# Minibinder changes against a Devosia antibiotic biosynthesis monooxygenase

Target, antibiotic biosynthesis monooxygenase from Devosia sp. (possibly one domain of it): MSLEPVTIIARIAPKAGRTSQLREVLVAMVAPTNREAGCVVYNLHEHPGEDGPTYSFYEVWLSQAALDEHMKTAHVQGFIDRLEELVEGEIEIERIRLLNDN

Starting minibinder: ESRMDRMRKQLKDLFIEYFNQGVSPEDILEEAISEINDDYGLTDEEIEELKEFFNIVAKFKESMQ

Predicted starting complex, target first:
């Protein structure tokens, strides 16, 4: 029985005046997320632009169950509690699939 | 935290260490399984589970090179 990894891109835009606070919160999630046993990849990116930076995560989870456990962690729940304060609109999430044939 | 969870974390750490040194994924797997076996005493089933996990890690980490 093989695992079915879940790959997602999450895009996050800061509310006006909240960029540095959002960046700090997002950076703080990287180390604890990478310590999760089901985390394969968790990379945070800053996307510069004329209207200020936005952010994205490239994430690979061992399985859907691993992603579900990630959503329950204190570090994610802490970020969720601050979404209305820090994030403009909603987090955009896309499920994607790696086509490289390694 | 389960026994498999601890072994998977160790395997990720070993992969990152050796991969950053330029070691091929094939050689990393052999060395990492040997080290984890020394620590835990792996069953055949555990070896296969770790290999499946390793293949996923290697696939995605290599795709970012």
């Amino acid at each position: 029985m093989s695992l079915e990894p879940v790959t997602i891109i999450a895009r996050i835009a800061p509310k006006a005046g909240r960029t540095s606070q959002l960046r700090e919160v997002l950076v703080a999630m990287v180390a604890p997320t990478n310590r999760e046993a089901g985390c394969v990849v968790y990379n945070l990116h800053e996307h510069p632009g004329e209207d200020g930076p936005t952010y994205s995560f490239y994430e690979v989870w061992l399985s859907q169950a691993a992603l579900d456990e990630h959503m329950k962690t204190a570090h994610v729940q802490g970020f969720i509690d601050r979404l209305e304060e820090l994030v403009e609109g909603e987090i955009e999430i896309e499920r994607i699939r790696l086509l490289n044939d390694n | 935290e389960s026994r498999m969870d601890r072994m998977r974390k160790q395997l990720k750490d070993l992969f990152i260490e050796y991969f950053n040194q330029g070691v091929s994924p094939e050689d990393i797997l052999e060395e990492a399984i040997s080290e984890i076996n020394d620590d835990y005493g792996l069953t055949d089933e555990e070896i296969e589970e770790l290999k499946e996990f390793f293949n996923i890690v290697a696939k995605f980490k290599e795709s970012m090179q």

All structures and all effects on binding described here were computed, not measured.

## Methionine 64 to tyrosine

With methionine 64 changed to tyrosine in the binder's third helix, predicted binding weakened. Met64 had rested against target Val41, whereas the larger ring lay against target Tyr58. Binder Lys61 took over at Val41, and binder Ser63 gained a hydrogen bond to target Asn100, so the contacts did not readily explain the decline. Met64 stayed.

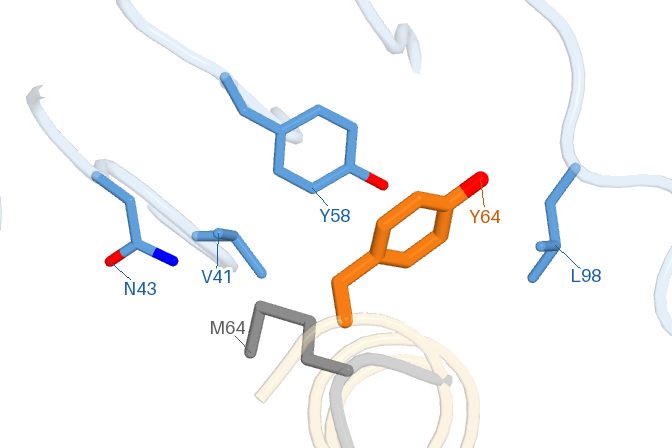
Methionine 64 to tyrosine near Val41 and Tyr58, with the old side chain gray, the new one orange and target residues blue. Dashes in these pictures mark polar contacts in a single prediction; the text follows the consensus of the predictions, so the two can differ.

## Phenylalanine 60 to tyrosine and glutamate 62 to proline

Changing phenylalanine 60 to tyrosine and glutamate 62 to proline was predicted to be unfavorable. Phe60 had packed against the target's nonpolar Pro5, Val60 and Leu98. Tyrosine lost Pro5, and binder Ser63 and Met64 also lost their contacts. Glu62 had only grazed the target, but proline may have distorted the third helix. Either change could have been responsible, and neither was kept.

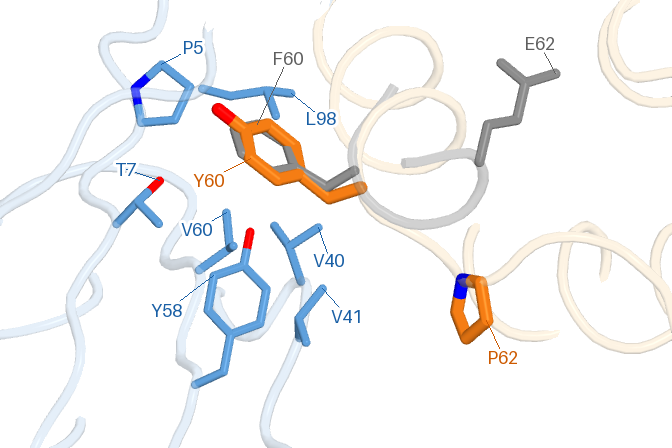
Phenylalanine 60 to tyrosine and glutamate 62 to proline, with target Pro5, Val60 and Leu98.

## Arginine 8 to valine

Once arginine 8 became valine in the first helix, predicted affinity was about the same. The shorter side chain touched target Ala37 instead of Leu62, while binder Ile56 shifted from target Val40 to Leu62. This and other new contacts may have compensated. The working design kept Arg8.

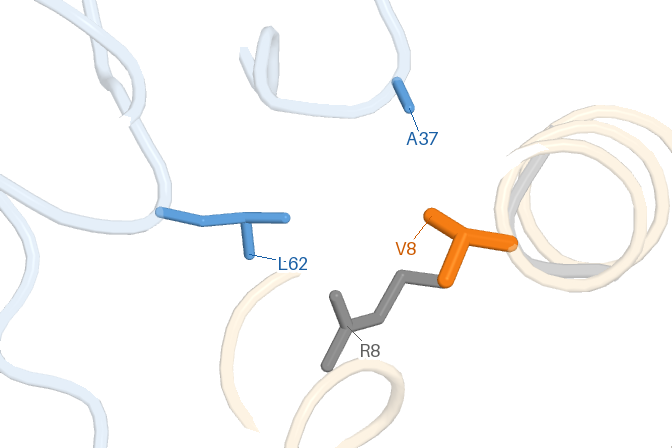
Arginine 8 to valine beside target Ala37 and Leu62.

## Arginine 8 to glutamine and isoleucine 56 to arginine

Together, arginine 8 to glutamine and isoleucine 56 to arginine reduced predicted binding, and the candidate could not be placed reliably on the target. Ile56 had sat against target Leu3, Pro5 and Val40, a greasy patch likely to resist a charge. That made Arg56 the likelier cause, though it was not tested alone. Both changes were dropped.

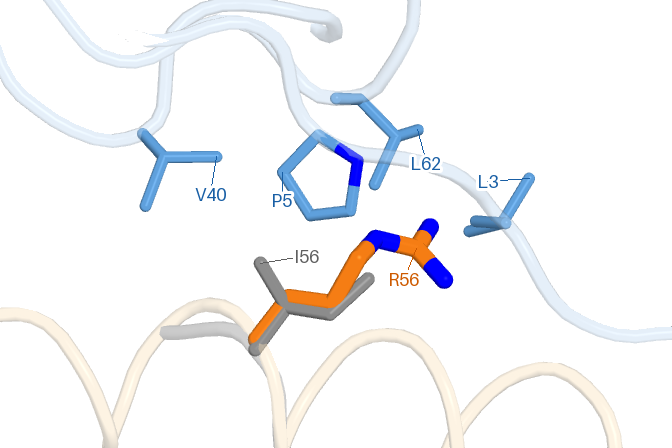
Isoleucine 56 to arginine, overlaid on the earlier pose, with target Leu3, Pro5 and Val40.

## Phenylalanine 60 to leucine

The affinity of the phenylalanine 60 to leucine candidate was estimated to be far below that of the working design, and its position on the target was uncertain. Leucine is also hydrophobic, but may have been too small to span target Pro5, Val60 and Leu98 as the flat ring had. Phe60 remained.

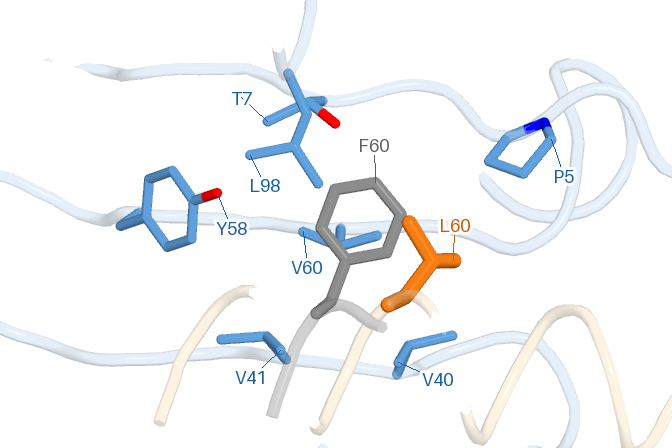
Phenylalanine 60 to leucine among target Pro5, Val60 and Leu98.

## Lysine 12 to asparagine and lysine 59 to tyrosine

With lysine 12 changed to asparagine and lysine 59 to tyrosine, predicted binding weakened sharply, leaving no dependable model of the complex. Lys12, in the first helix, had hydrogen-bonded to the target backbone at Asn34, Glu36 and Cys39, which asparagine was probably too short to reach. Lys59 had lain against target Leu98. The effects could not be separated, and the pair was discarded.

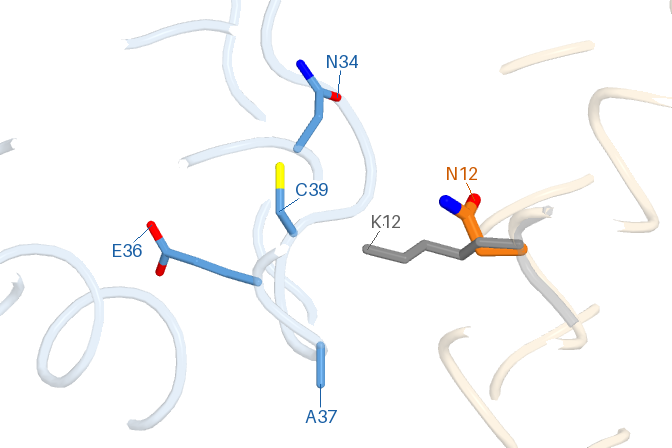
Lysine 12 to asparagine, overlaid on the earlier pose, with target Asn34, Glu36 and Cys39.

## Lysine 12 to arginine and lysine 61 to tyrosine

The prediction for lysine 12 to arginine with lysine 61 to tyrosine was strongly favorable. Arg12 kept the backbone hydrogen bonds to target Asn34 and Cys39, traded Glu36 for Val40, and bonded to the Asn34 side chain. It also packed against Cys39 and Val40. Its broad guanidinium group suits such a cluster of acceptors.

In the third helix, Lys61 had only brushed target Val40, whereas Tyr61 hydrogen-bonded to that residue's backbone and packed against Val41. Both changes entered the working design, with their separate contributions unknown.

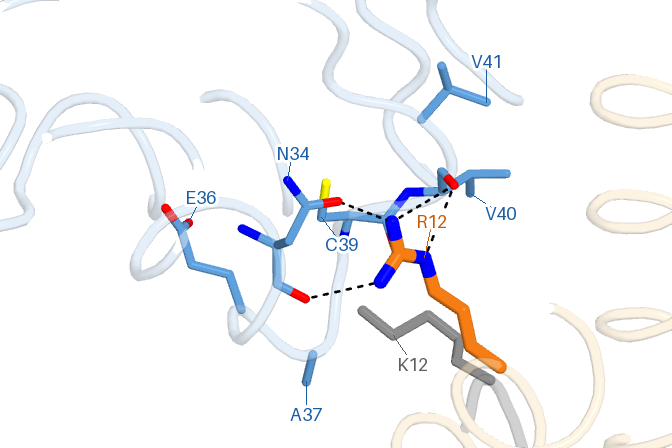
Lysine 12 to arginine with target Asn34, Cys39 and Val40.

## Tyrosine 61 to phenylalanine

Once tyrosine 61 became phenylalanine, predicted affinity was much lower and no trustworthy pose emerged. Only the hydroxyl had been removed, suggesting that the hydrogen bond to the target's Val40 backbone mattered and that a ring against Val41 was not enough. Tyr61 was retained.

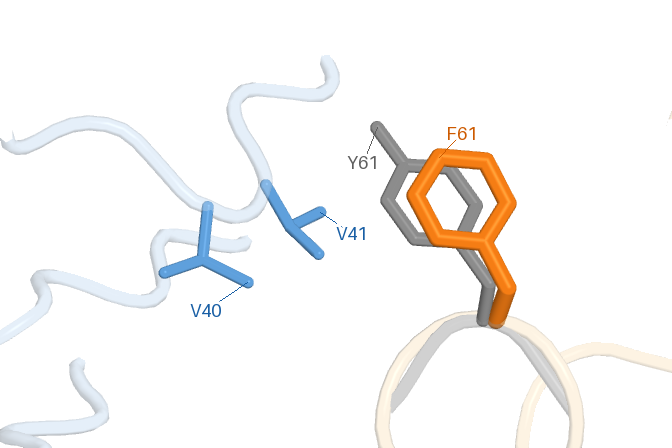
Tyrosine 61 to phenylalanine, overlaid on the earlier pose, with target Val40 and Val41.

## Aspartate 38 to glutamate

Changing aspartate 38 to glutamate left predicted binding essentially as it was. This second-helix position had no lasting contact with the target in either form, and its charge was preserved. Asp38 stayed.

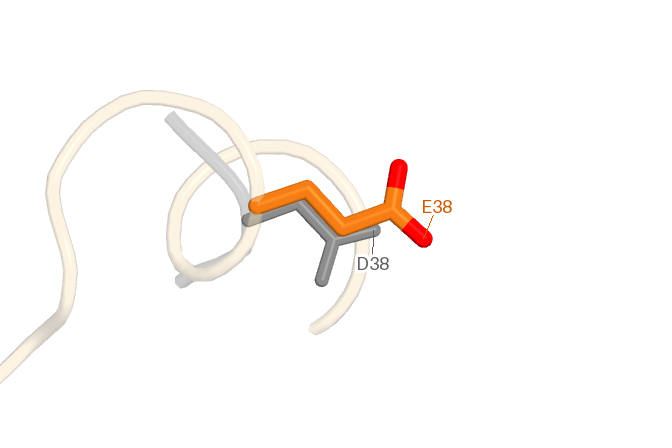
Aspartate 38 to glutamate, with no target residue close enough to draw.

## Glutamate 52 to phenylalanine

The glutamate 52 to phenylalanine candidate had an estimated affinity far below the working design's. From the third helix, Glu52 had packed against target Leu3 and hydrogen-bonded to its backbone. The ring kept the packing but could not supply that bond, and binder Ile56 lost touch with Leu3. The change was set aside.

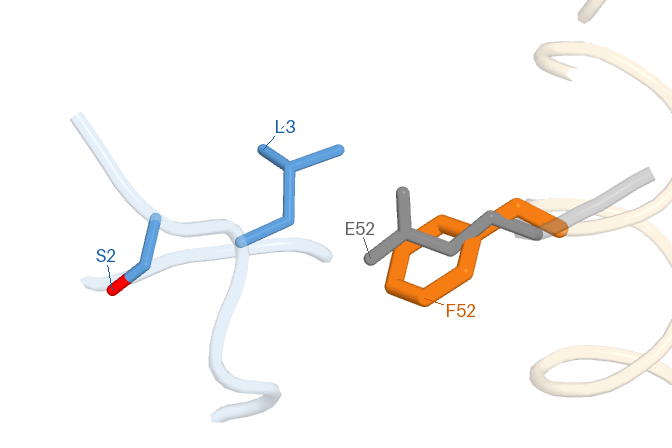
Glutamate 52 to phenylalanine beside target Ser2 and Leu3.

## Glutamate 52 to aspartate and serine 63 to alanine

With glutamate 52 changed to aspartate and serine 63 to alanine, predicted binding fell steeply and the binder adopted a different pose. Asp52 made no stable contact, perhaps being too short to reach target Leu3. Position 63 moved from target Leu98 to Ile93. Neither change could be singled out, and neither was kept.

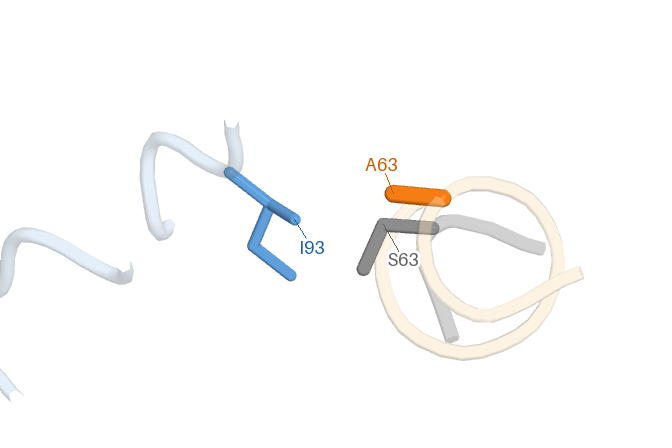
Serine 63 to alanine near target Ile93, with the earlier binder overlaid on the new pose.

## Lysine 59 to arginine

Lysine 59 to arginine, in the third helix, was predicted to be favorable. Arginine kept lysine's packing against target Leu98 and added hydrogen bonds to the backbone of Leu98 and Asn100. Its longer reach and extra donors probably suited this loop. Binder Val57 also came to rest on target Val40. Arg59 joined the working design.

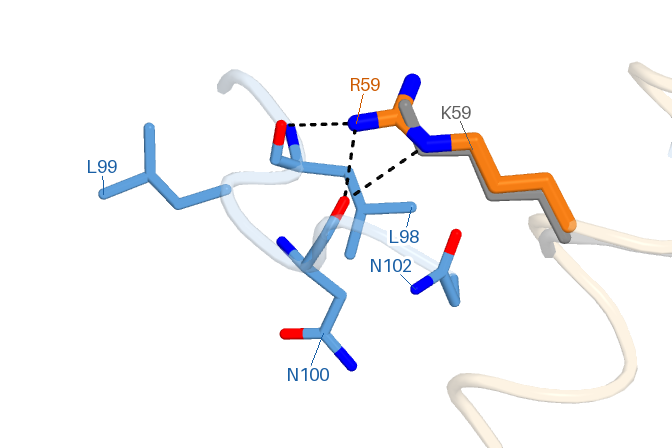
Lysine 59 to arginine beside target Leu98 and Asn100.

## Phenylalanine 60 to leucine, with Arg12, Arg59 and Tyr61 present

Once phenylalanine 60 became leucine in this background, predicted affinity was much lower, again without a reliable pose. The added hydrogen bonds apparently could not replace the ring's fit against target Pro5, Val60 and Leu98. Phe60 was kept.

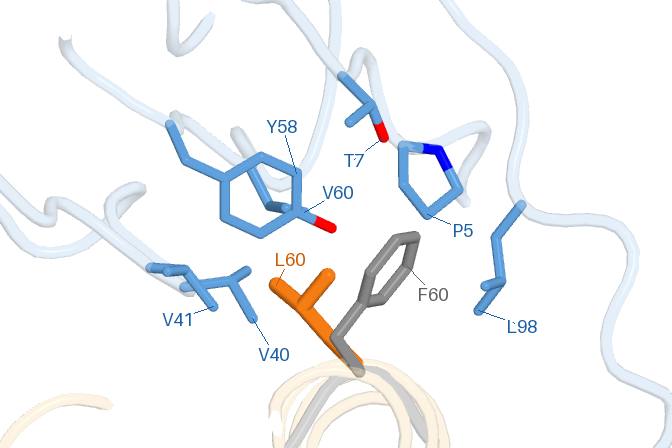
Phenylalanine 60 to leucine, overlaid on the earlier pose, with target Pro5, Val60 and Leu98.

## Glutamate 52 to phenylalanine, with Arg59 present

Changing glutamate 52 to phenylalanine reduced predicted binding here too, though less severely. The backbone hydrogen bond to target Leu3 disappeared, the ring only skimmed that residue, and binder Ile56 again lost it. Glu52 remained.

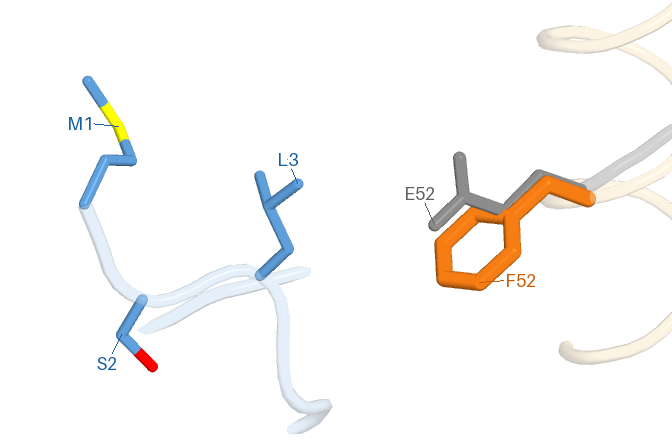
Glutamate 52 to phenylalanine near target Met1, Ser2 and Leu3.

## Arginine 59 to leucine

The arginine 59 to leucine candidate's affinity was estimated to be far below the working design's, and its placement was unresolved. Leucine could not reproduce the hydrogen bonds to target Leu98 and Asn100. Lysine had managed without them, so length or positive charge may also have mattered. Arg59 stayed.

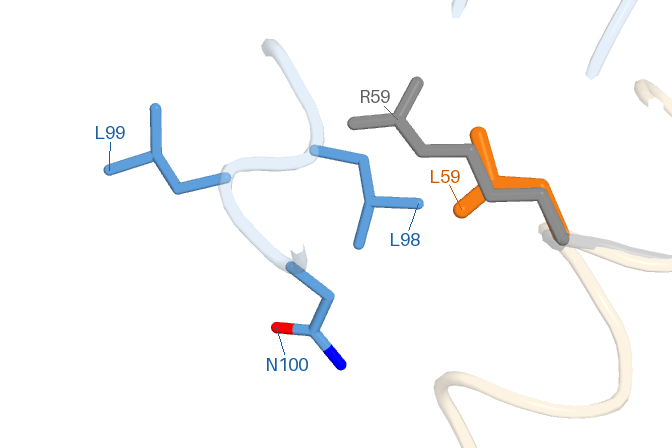
Arginine 59 to leucine, overlaid on the earlier pose, with target Leu98 and Asn100.

## Phenylalanine 53 to leucine

With phenylalanine 53 changed to leucine in the third helix, predicted binding weakened greatly. Leucine still touched target Leu62, as binder Ile56 now did, but binder Arg8 lost that contact. Binder Arg12 and Glu52 also lost their backbone hydrogen bonds to target Val40 and Leu3, respectively. The ring may have held both contacting helices in position, and it was retained.

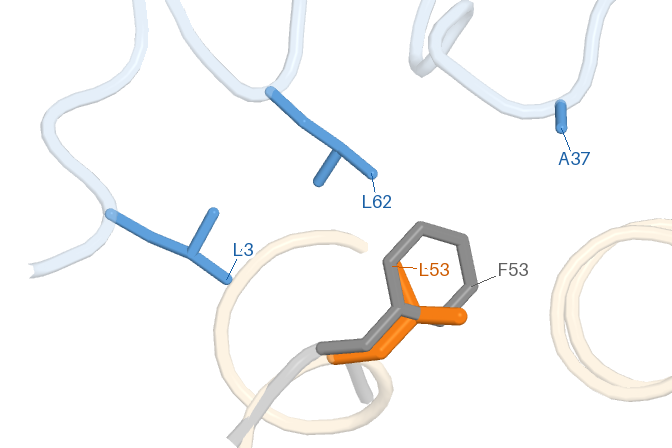
Phenylalanine 53 to leucine with target Leu3, Ala37 and Leu62.

## Lysine 9 to glutamate and isoleucine 56 to leucine

Lysine 9 to glutamate combined with isoleucine 56 to leucine was predicted to be strongly unfavorable. Lys9, in the first helix, had hydrogen-bonded to the backbone of target Arg35 and packed against Ala37. The binder now sat differently, with Glu9 near the like-charged target Asp81 and Leu56 against target Glu84. Charge reversal or altered branching could have unsettled the original fit. Both were dropped.

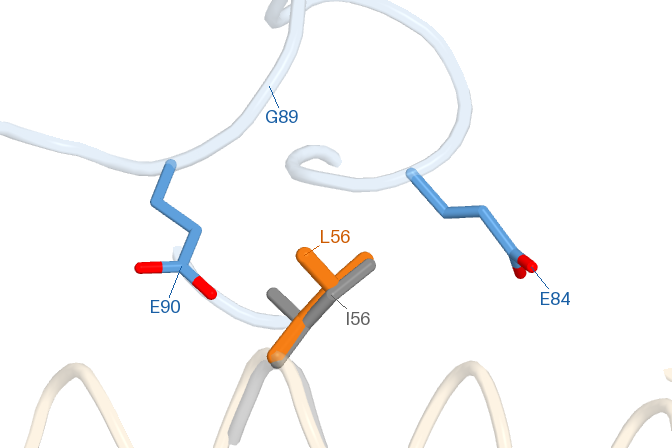
Isoleucine 56 to leucine near target Glu84, with the earlier binder overlaid on the new pose.

## Lysine 9 to arginine and isoleucine 56 to alanine

Once lysine 9 became arginine and isoleucine 56 became alanine, predicted affinity was much lower and the pose was uncertain. Arginine preserved the charge, while alanine probably left a gap over target Leu3, Pro5 and Val40, though neither was tested alone. The working design was unchanged.

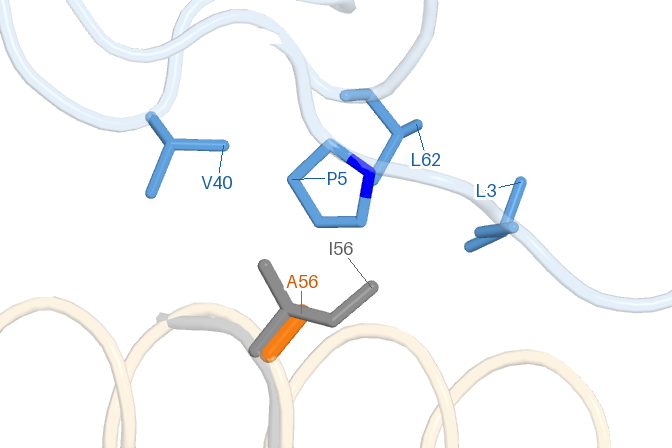
Isoleucine 56 to alanine, overlaid on the earlier pose, with target Leu3, Pro5 and Val40.

## Final design

The best design carried lysine 12 to arginine, lysine 59 to arginine and lysine 61 to tyrosine. It had a confidently modelled interface and was predicted to bind far better than the start.

Final sequence: ESRMDRMRKQLRDLFIEYFNQGVSPEDILEEAISEINDDYGLTDEEIEELKEFFNIVARFYESMQ

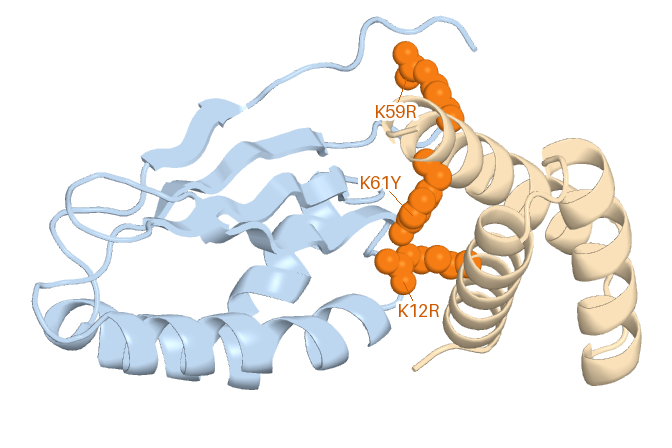
The final complex, with the target pale blue, the binder pale orange and the changed side chains as orange spheres.

## What this target wants from a binder

The predictions favored a hydrophobic face on the binder's third helix: Phe53 against target Leu62, Ile56 against Leu3, Pro5 and Val40, and Phe60 against Pro5, Val60 and Leu98. Methionine was preferred to tyrosine at position 64, beside target Val41.

Around that face, they favored long polar side chains that reach the target's backbone. These were Arg12 at target Asn34, Cys39 and Val40, Glu52 at Leu3, Arg59 at Leu98 and Asn100, and Tyr61 at Val40. Binder positions 8 and 38 each tolerated a substitution.

The predictions argued against shrinking either phenylalanine to leucine, removing the Tyr61 hydroxyl, or making Glu52 or Arg59 nonpolar. Every candidate that replaced Lys9 or Ile56, or introduced a helix proline, also fared worse, although those changes were only tested in pairs.